# Tuning a minibinder against a SnoaL-like domain-containing protein

The starting design is a 63-residue minibinder that lays its first helix across the target, a SnoaL-like domain-containing protein.

Starting design: MDVREYTPQEQQVLALDYFLWKVPLAERRLKKAIAAGDEAETRRRLAALKEAKRIYYALLYEN

Target sequence: MTRTPEEERNLNHVLDMFHNVLVPLDSSKVDDYISPDYIQHSQMAPPGVESLKAFLDEKQAESAEAEQHLKRAFVDGDHVILHYHVIRFPSDPGFGVIDIFRLENGLIVEHWDCVQEVPTASPNPHSMF

The two are predicted to dock like this:
């Protein structure tokens, strides 16, 4: 599928944020990627970049072994979708995440998510990922 | 923590955090303490897990 230059910029921006902010749980670069006016739809967080920074700091402190493993990414216009696996520690079955981001003027301005716990047993021989 | 000091929306956020993070992490820390044979750490981690679960169930049922 052929992406427009704007779509490639949006995708790369979100991927860069994923690797520099979400994977390391590092709040110090949040403002490089995310508008202070961004709209939060996640039911796991209060709104605002300061709440996101606090969340990242808490998870970095309480779960230094946590890993975020990207599985797939998509872009359509000004929306980027990430699908990834979070493990809280090595050997954790973890949970799956779908993040949806909207960008405006090169910054993330809106976020939604879905989260699903990985079951310890499943009739499906394929993994959740 | 007294969960009744939070709004229903805040309680939902806390409940999801406990479900996805705090309880599983407390369970892992207890398992590590048991595996290490550290009796004092095991007692501390068991108390922490019980408290995390108490808070989680309070968030589910006491609002």
């Amino acid at each position: 599928m052929t992406r427009t230059p704007e779509e490639e910029r949006n995708l790369n921006h979100v991927l860069d944020m994923f690797h520099n902010v979400l994977v390391p749980l590092d709040s110090s670069k949040v403002d490089d990627y995310i508008s202070p006016d961004y709209i939060q739809h996640s039911q796991m967080a209060p709104p605002g970049v300061e709440s996101l920074k606090a969340f990242l700091d808490e998870k970095q402190a309480e779960s230094a072994e946590a890993e975020q493993h990207l599985k797939r990414a998509f872009v359509d216009g000004d929306h980027v979708i990430l699908h990834y696996h979070v493990i809280r520690f090595p050997s954790d079955p973890g949970f799956g995440v779908i993040d949806i981001f909207r960008l405006e003027n090169g910054l993330i301005v809106e976020h939604w998510d879905c989260v699903q716990e990985v079951p310890t047993a499943s009739p499906n021989p394929h993994s959740m990922f | 923590m007294d969960v009744r000091e939070y709004t229903p929306q805040e309680q939902q956020v806390l409940a999801l955090d406990y479900f996805l993070w705090k309880v599983p992490l407390a369970e892992r820390r207890l398992k590590k303490a048991i595996a290490a044979g550290d009796e004092a750490e095991t007692r501390r981690r068991l108390a922490a897990l019980k408290e995390a679960k108490r808070i989680y169930y309070a968030l589910l049922y006491e609002n």

At one end of the interface, binder V13 and L16 rest against the target loop around M44. In the middle, binder L20 and W21 reach hydrophobic residues on the target's strands, while D17 and K22 face a charged target helix bearing E58, K59 and E62. At the other end, binder P24, L25, R28 and R29 meet the target from E62 to E65 and at the loop carrying R88 and F89.

All structures and binding effects here come from calculation, not experiment. Each round edits the incumbent, the best design so far, and is judged against it. Edited residues always belong to the binder.

## Round 1: D17→F/W21→F

D17 forms a salt bridge with target K59, close to the like charges of E58 and E62. W21 nestles among target K59, S63, A66, V86, R88 and F95. Changing both to phenylalanine is predicted to impair binding, and the variant has no reliable placement. The lost salt bridge, the smaller ring at 21, or both could be responsible.

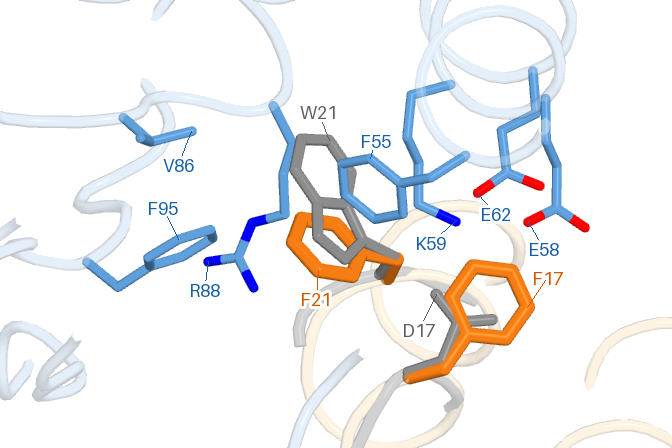
D17→F/W21→F is laid onto the earlier pose near target K59, E62, R88 and F95, with old side chains gray, new ones orange and target residues blue. Here and below, any dashes link polar atoms that lie close in one sampled model; the discussion ignores those that don't recur across predictions.

## Round 2: P24→G

P24 leans against target R88. With glycine in its place, the design ranks lower. Its bound position is uncertain, but glycine removes the ring and loosens the backbone, so both contact and local shape may suffer.

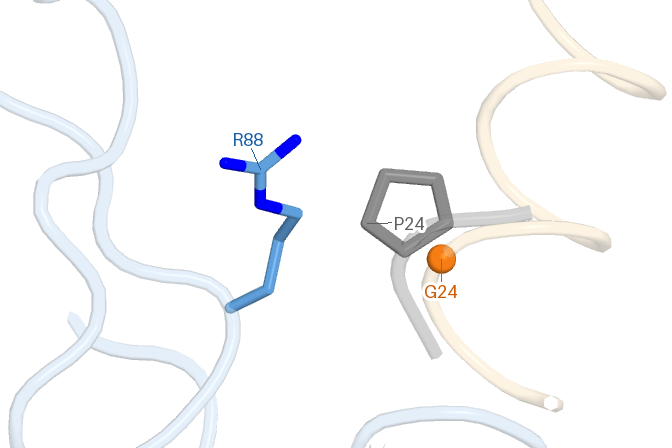
P24→G is overlaid on the earlier pose beside target R88.

## Round 3: L25→T

Threonine replaces a leucine that touches target E62, S63 and F89. The calculation disfavors the edit and settles on no clear binding arrangement. Threonine is shorter, more polar and less suited to a helix, so it probably fills leucine's space poorly.

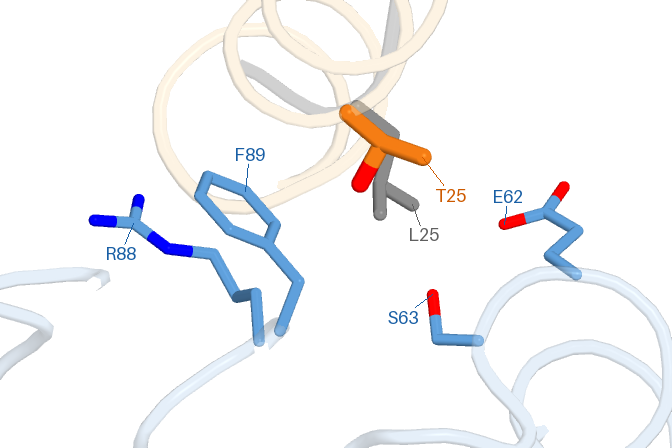
L25→T is shown with target E62, S63, R88 and F89.

## Round 4: W21→I

W21, which spans from target K59 across to V86 and F95, now changes alone, to isoleucine. The variant is expected to be a weaker binder. No dependable pose emerges, though it seems likely that a compact branched side chain cannot cover the same surface as a broad indole ring.

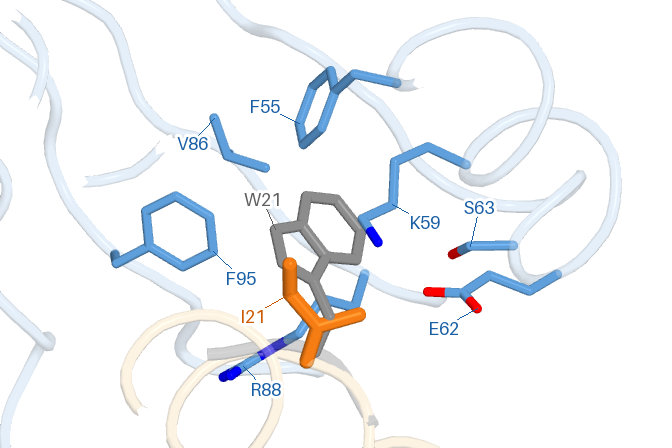
W21→I is laid onto the earlier pose among target K59, S63, V86, R88 and F95.

## Round 5: K22→H

K22 makes salt bridges with target E58 and E62, despite the nearby positive charge of K59. Histidine here has a negative predicted effect and leaves the docking uncertain. Being shorter and mostly uncharged at neutral pH, it is probably a poor partner for the glutamates.

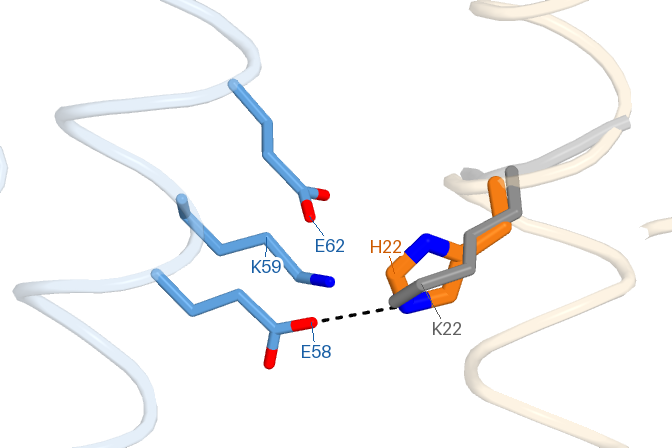
K22→H appears with target E58, K59 and E62.

## Round 6: L25→Y

The leucine lying against target E62, S63 and F89 becomes tyrosine. This design ranks below the incumbent and cannot be placed with confidence. Since both a smaller and a larger replacement fall short, the site may be sensitive to shape, although both also add a hydroxyl.

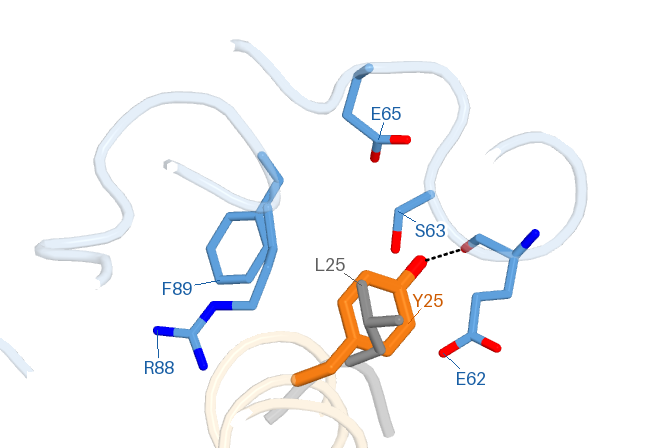
L25→Y is drawn among target E62, S63, E65, R88 and F89.

## Round 7: K22→M/R29→F

K22 pairs with target E58 and E62, while R29 donates a hydrogen bond to the backbone of E62. Substituting methionine and phenylalanine is predicted to impair binding. There is no trustworthy pose to inspect. Neither new side chain can reproduce those polar interactions, but their separate costs are unknown.

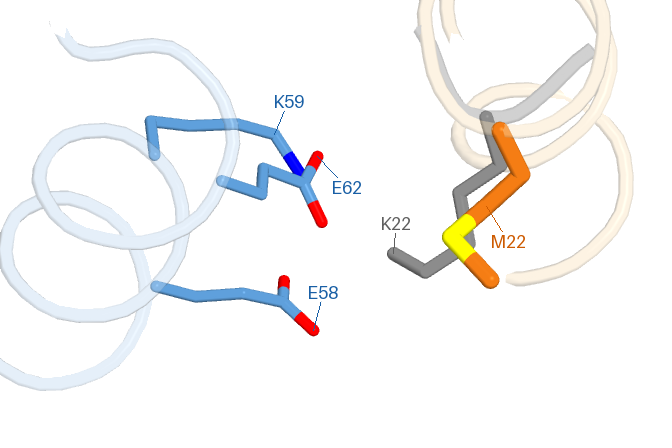
The K22→M edit is overlaid on the earlier pose near target E58, K59 and E62.

## Round 8: L25→Q

Glutamine takes leucine's place beside target E62, S63 and F89. It is disfavored, with no well-defined complex, so the starting design remains the incumbent. Polar neighbors need not call for a polar partner: leucine may be resting on the carbon portions of those residues.

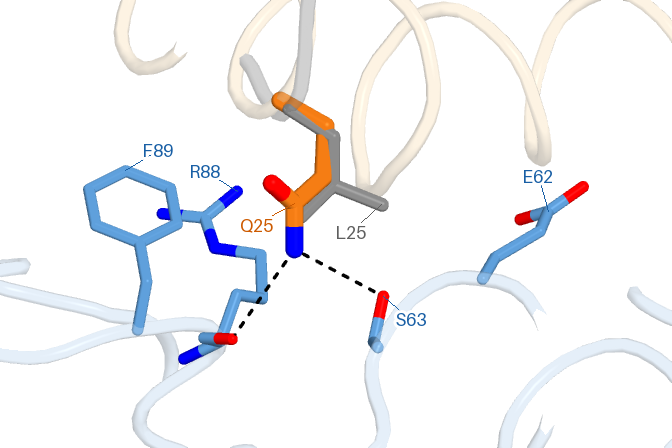
L25→Q is shown beside target E62, S63, R88 and F89.

## Round 9: F19→K

F19 holds its ring against target E117, an acidic strand residue. Lysine here is predicted to improve binding greatly, and the edit is carried forward. K19 only grazes E117 in this model, while binder L20 gains a contact with that glutamate. A plausible explanation is that a flexible positive side chain suits the surroundings of a carboxylate better than a hydrophobic ring does, even without tight contact.

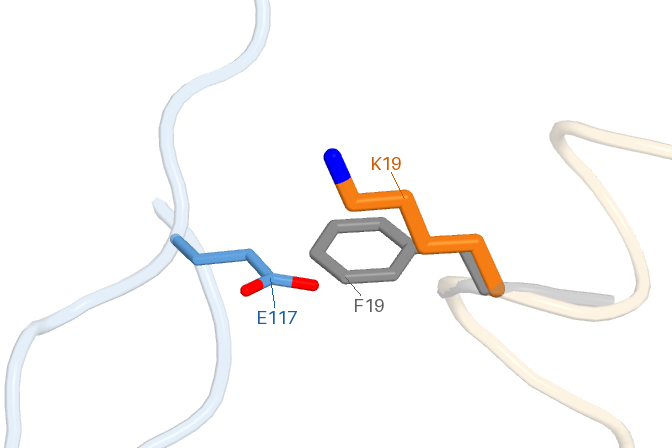
F19→K appears next to target E117.

## Round 10: L20→P

In the new incumbent, L20 touches target M44, F95, V115 and E117, and its backbone forms a hydrogen bond with R88. The proline variant ranks far lower and has no credible pose. Proline lacks both leucine's reach and a backbone amide hydrogen, so it may remove hydrophobic contact and distort the helix at once.

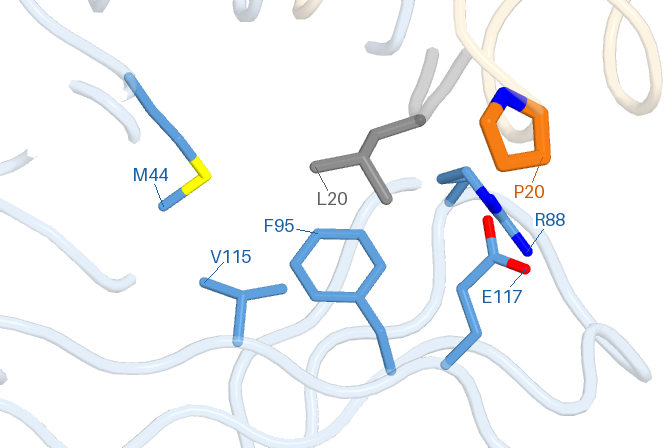
L20→P is laid onto the earlier pose with target M44, R88, F95, V115 and E117.

## Round 11: P24→L

Leucine replaces the proline next to target R88. The predicted effect is strongly negative, and the binder's position is unresolved. Leucine normally suits helices, so this result and the glycine result together suggest that proline's particular shape or backbone constraint matters here.

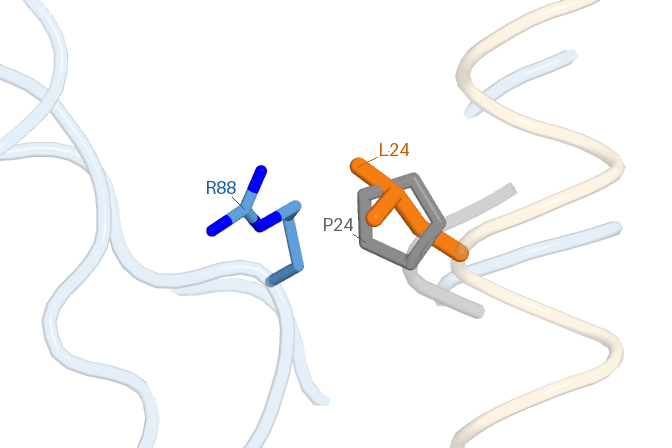
P24→L is superimposed on the earlier pose at target R88.

## Round 12: W21→E/R28→I

W21 occupies the patch around target V86, R88 and F95, while R28 forms a salt bridge with target E65 and touches F89. With glutamate and isoleucine in these places, the design is expected to be a much weaker binder. It finds no convincing placement. Putting charge against a partly hydrophobic patch and removing a salt bridge could each contribute.

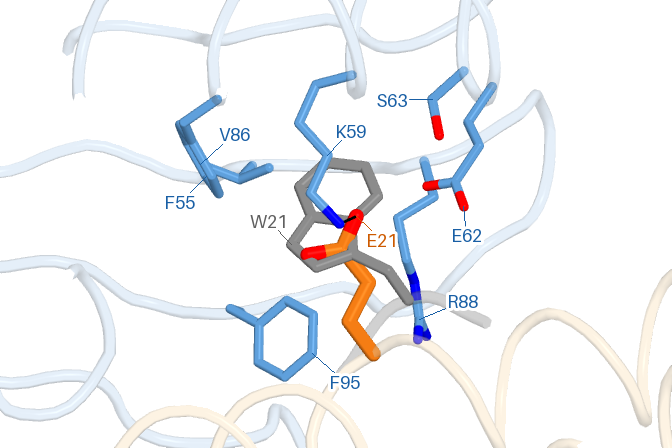
The W21→E edit is shown among target K59, E62, V86, R88 and F95.

## Round 13: L25→F

L25, which contacts target E62 and S63 in this incumbent, becomes phenylalanine. The calculation strongly disfavors the change and gives no reliable complex. Hydrophobicity alone is apparently insufficient, and a rigid ring may fit badly where leucine's branched tip sits.

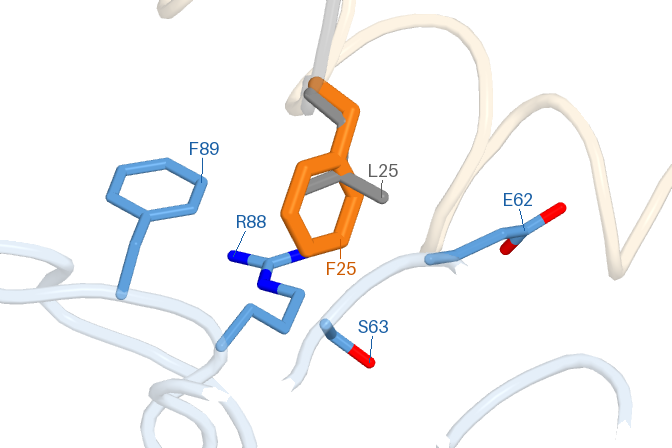
L25→F is drawn with target E62, S63, R88 and F89.

## Round 14: L16→F

L16 rests on target M44. With phenylalanine here, the design ranks higher and becomes the incumbent. F16 keeps the M44 contact and also reaches target Q43, so the gain probably comes from covering more of this loop. The same substitution can have opposite predicted effects at different sites on one helix.

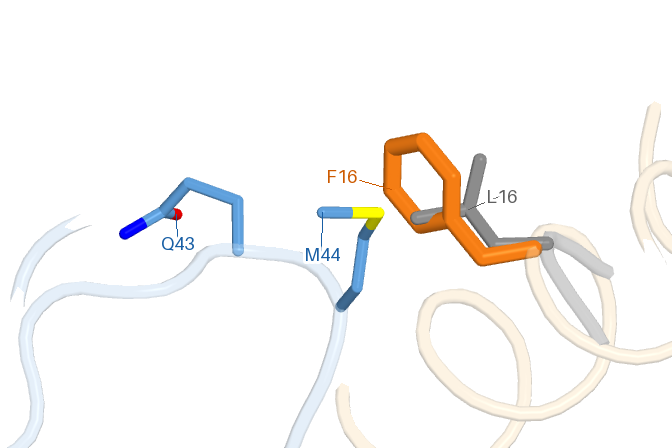
L16→F appears beside target Q43 and M44.

## Round 15: R28→Y/R29→Y

R28 pairs with target E65 and touches F89, and R29 forms a hydrogen bond with the backbone of target E62. Turning both into tyrosine is predicted to improve binding, and both edits are kept.

Y28 makes a hydrogen bond to target E65 and lies against F89 and P90. Y29 preserves the backbone bond, while binder W21 loses touch with target A66. Tyrosine's combination of a hydrogen-bonding tip and a flat ring may suit this end of the site, but neither edit can be credited alone.

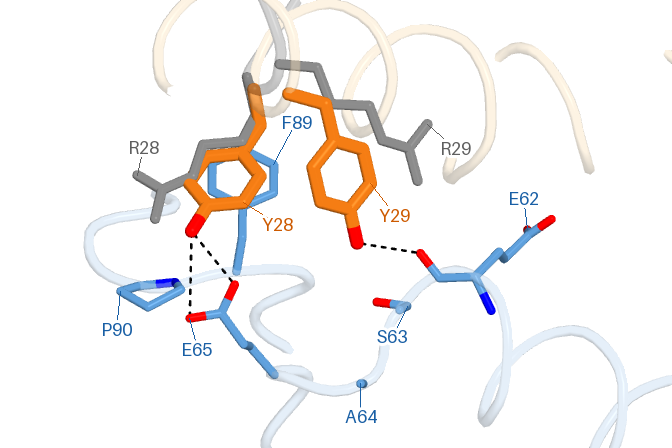
R28→Y/R29→Y is shown with target E62, E65, F89 and P90.

## Round 16: F16→M/L25→A

F16 covers target Q43 and M44, and L25 meets target E62 and S63. The methionine and alanine variant ranks far below the incumbent. M16 retains only M44, and A25 merely brushes target F89.

Elsewhere, binder Y28 and Y29 lose their hydrogen bonds, and K19 loses the salt bridge it makes with target E117 in the incumbent. Binder W21 regains target A66 and adds a hydrogen bond to S63. Such scattered changes suggest that the helix shifts when its packing is reduced, though either edit could drive this.

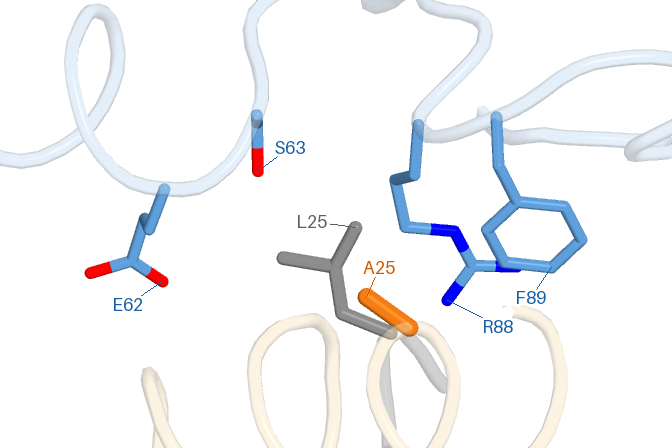
The L25→A edit is drawn near target E62, S63, R88 and F89.

## Round 17: W21→I

Isoleucine is tried again at 21, where tryptophan now touches target K59, S63, V86, R88 and F95. The predicted effect is negative. This time the contacts can be read: I21 keeps K59, R88 and F95 but loses S63 and V86. That supports the earlier inference that tryptophan's breadth matters.

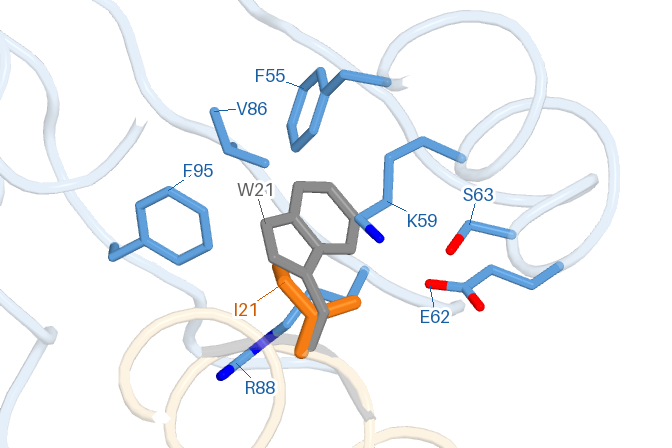
W21→I appears among target K59, S63, V86, R88 and F95.

## Round 18: F16→Y/K22→S

F16 contacts target Q43 and M44, while K22 lies along target E62 and forms salt bridges with it and E58. Tyrosine and serine together are expected to give a much weaker binder. Y16 touches only M44, S22 makes no lasting contact, and binder L20 loses target V115. The missing salt bridges are a plausible cause, consistent with round 5, but the new hydroxyl at 16 may also carry a cost.

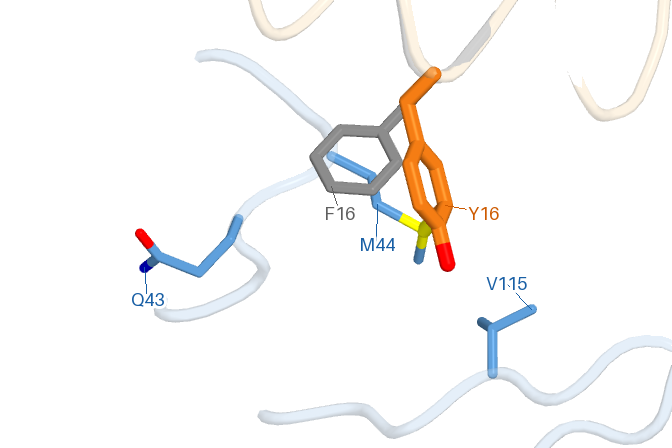
The F16→Y edit is shown with target Q43, M44 and V115.

## Round 19: D17→E/Y28→R

D17 pairs with target K59 near E58 and E62, and Y28 engages target E65, F89 and P90. Lengthening the acid and restoring the arginine is strongly disfavored. E17 keeps the same charged neighbors, while R28 recovers the E65 salt bridge and touches F89 but not P90. These modest contact changes do not readily explain so large a drop, and the blame cannot be assigned to one edit.

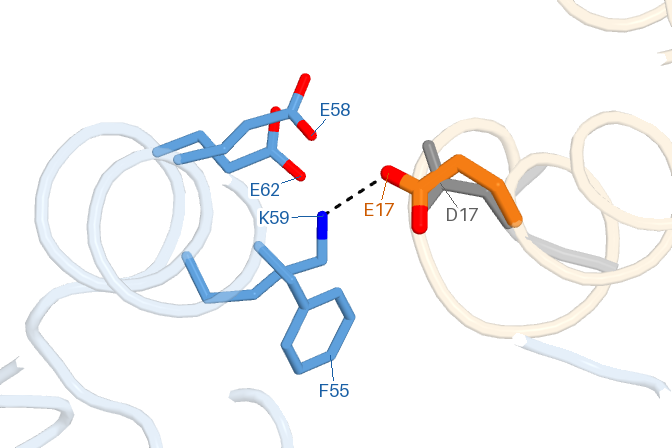
The D17→E edit is drawn beside target F55, E58, K59 and E62.

## The final design: L16→F/F19→K/R28→Y/R29→Y

The incumbent from round 15 is the best design overall. It ranks far above the start, and its interface is modelled with confidence.

Final sequence: MDVREYTPQEQQVLAFDYKLWKVPLAEYYLKKAIAAGDEAETRRRLAALKEAKRIYYALLYEN

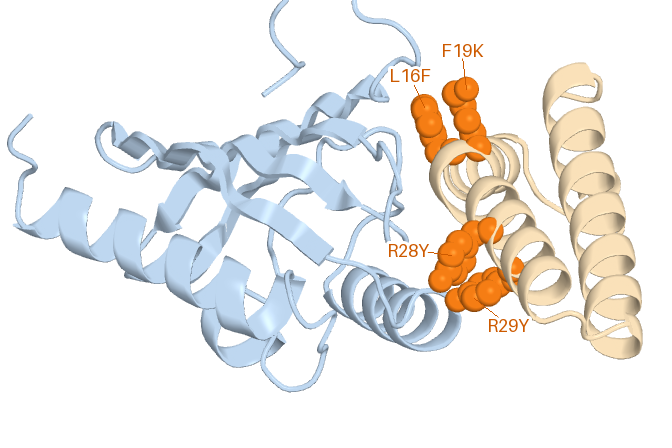
The whole final complex shows the target in pale blue and the binder in pale orange, with side chains that differ from the start as orange spheres.

## What this target wants from a binder

The predictions favor a helix with a hydrophobic center. Leucine at 20 covers target F95 and V115 while its backbone bonds to R88, and a broad tryptophan at 21 stretches from target K59 to V86 and F95. Alongside them, binder V13 and F16 cover the target loop from Q43 to P46. Phenylalanine is preferred to leucine at 16, while position 13 is untested.

Around this center, the calculation favors complementary charge: lysine at 19 near target E117, and lysine at 22 by target E58 and E62. Binder D17 pairs with target K59, though no edit tests it alone. Farther along, the preferences are proline at 24, leucine at 25 and, as a pair, tyrosines at 28 and 29, which combine hydrogen bonds with packing against target F89 and P90.

The predictions argue against returning to phenylalanine at 19, putting proline at 20, shrinking W21, removing the charge at 22, or exchanging P24 for glycine or leucine. At 25 they favor a medium-sized aliphatic side chain, since every smaller, more polar or aromatic variant tried ranks lower.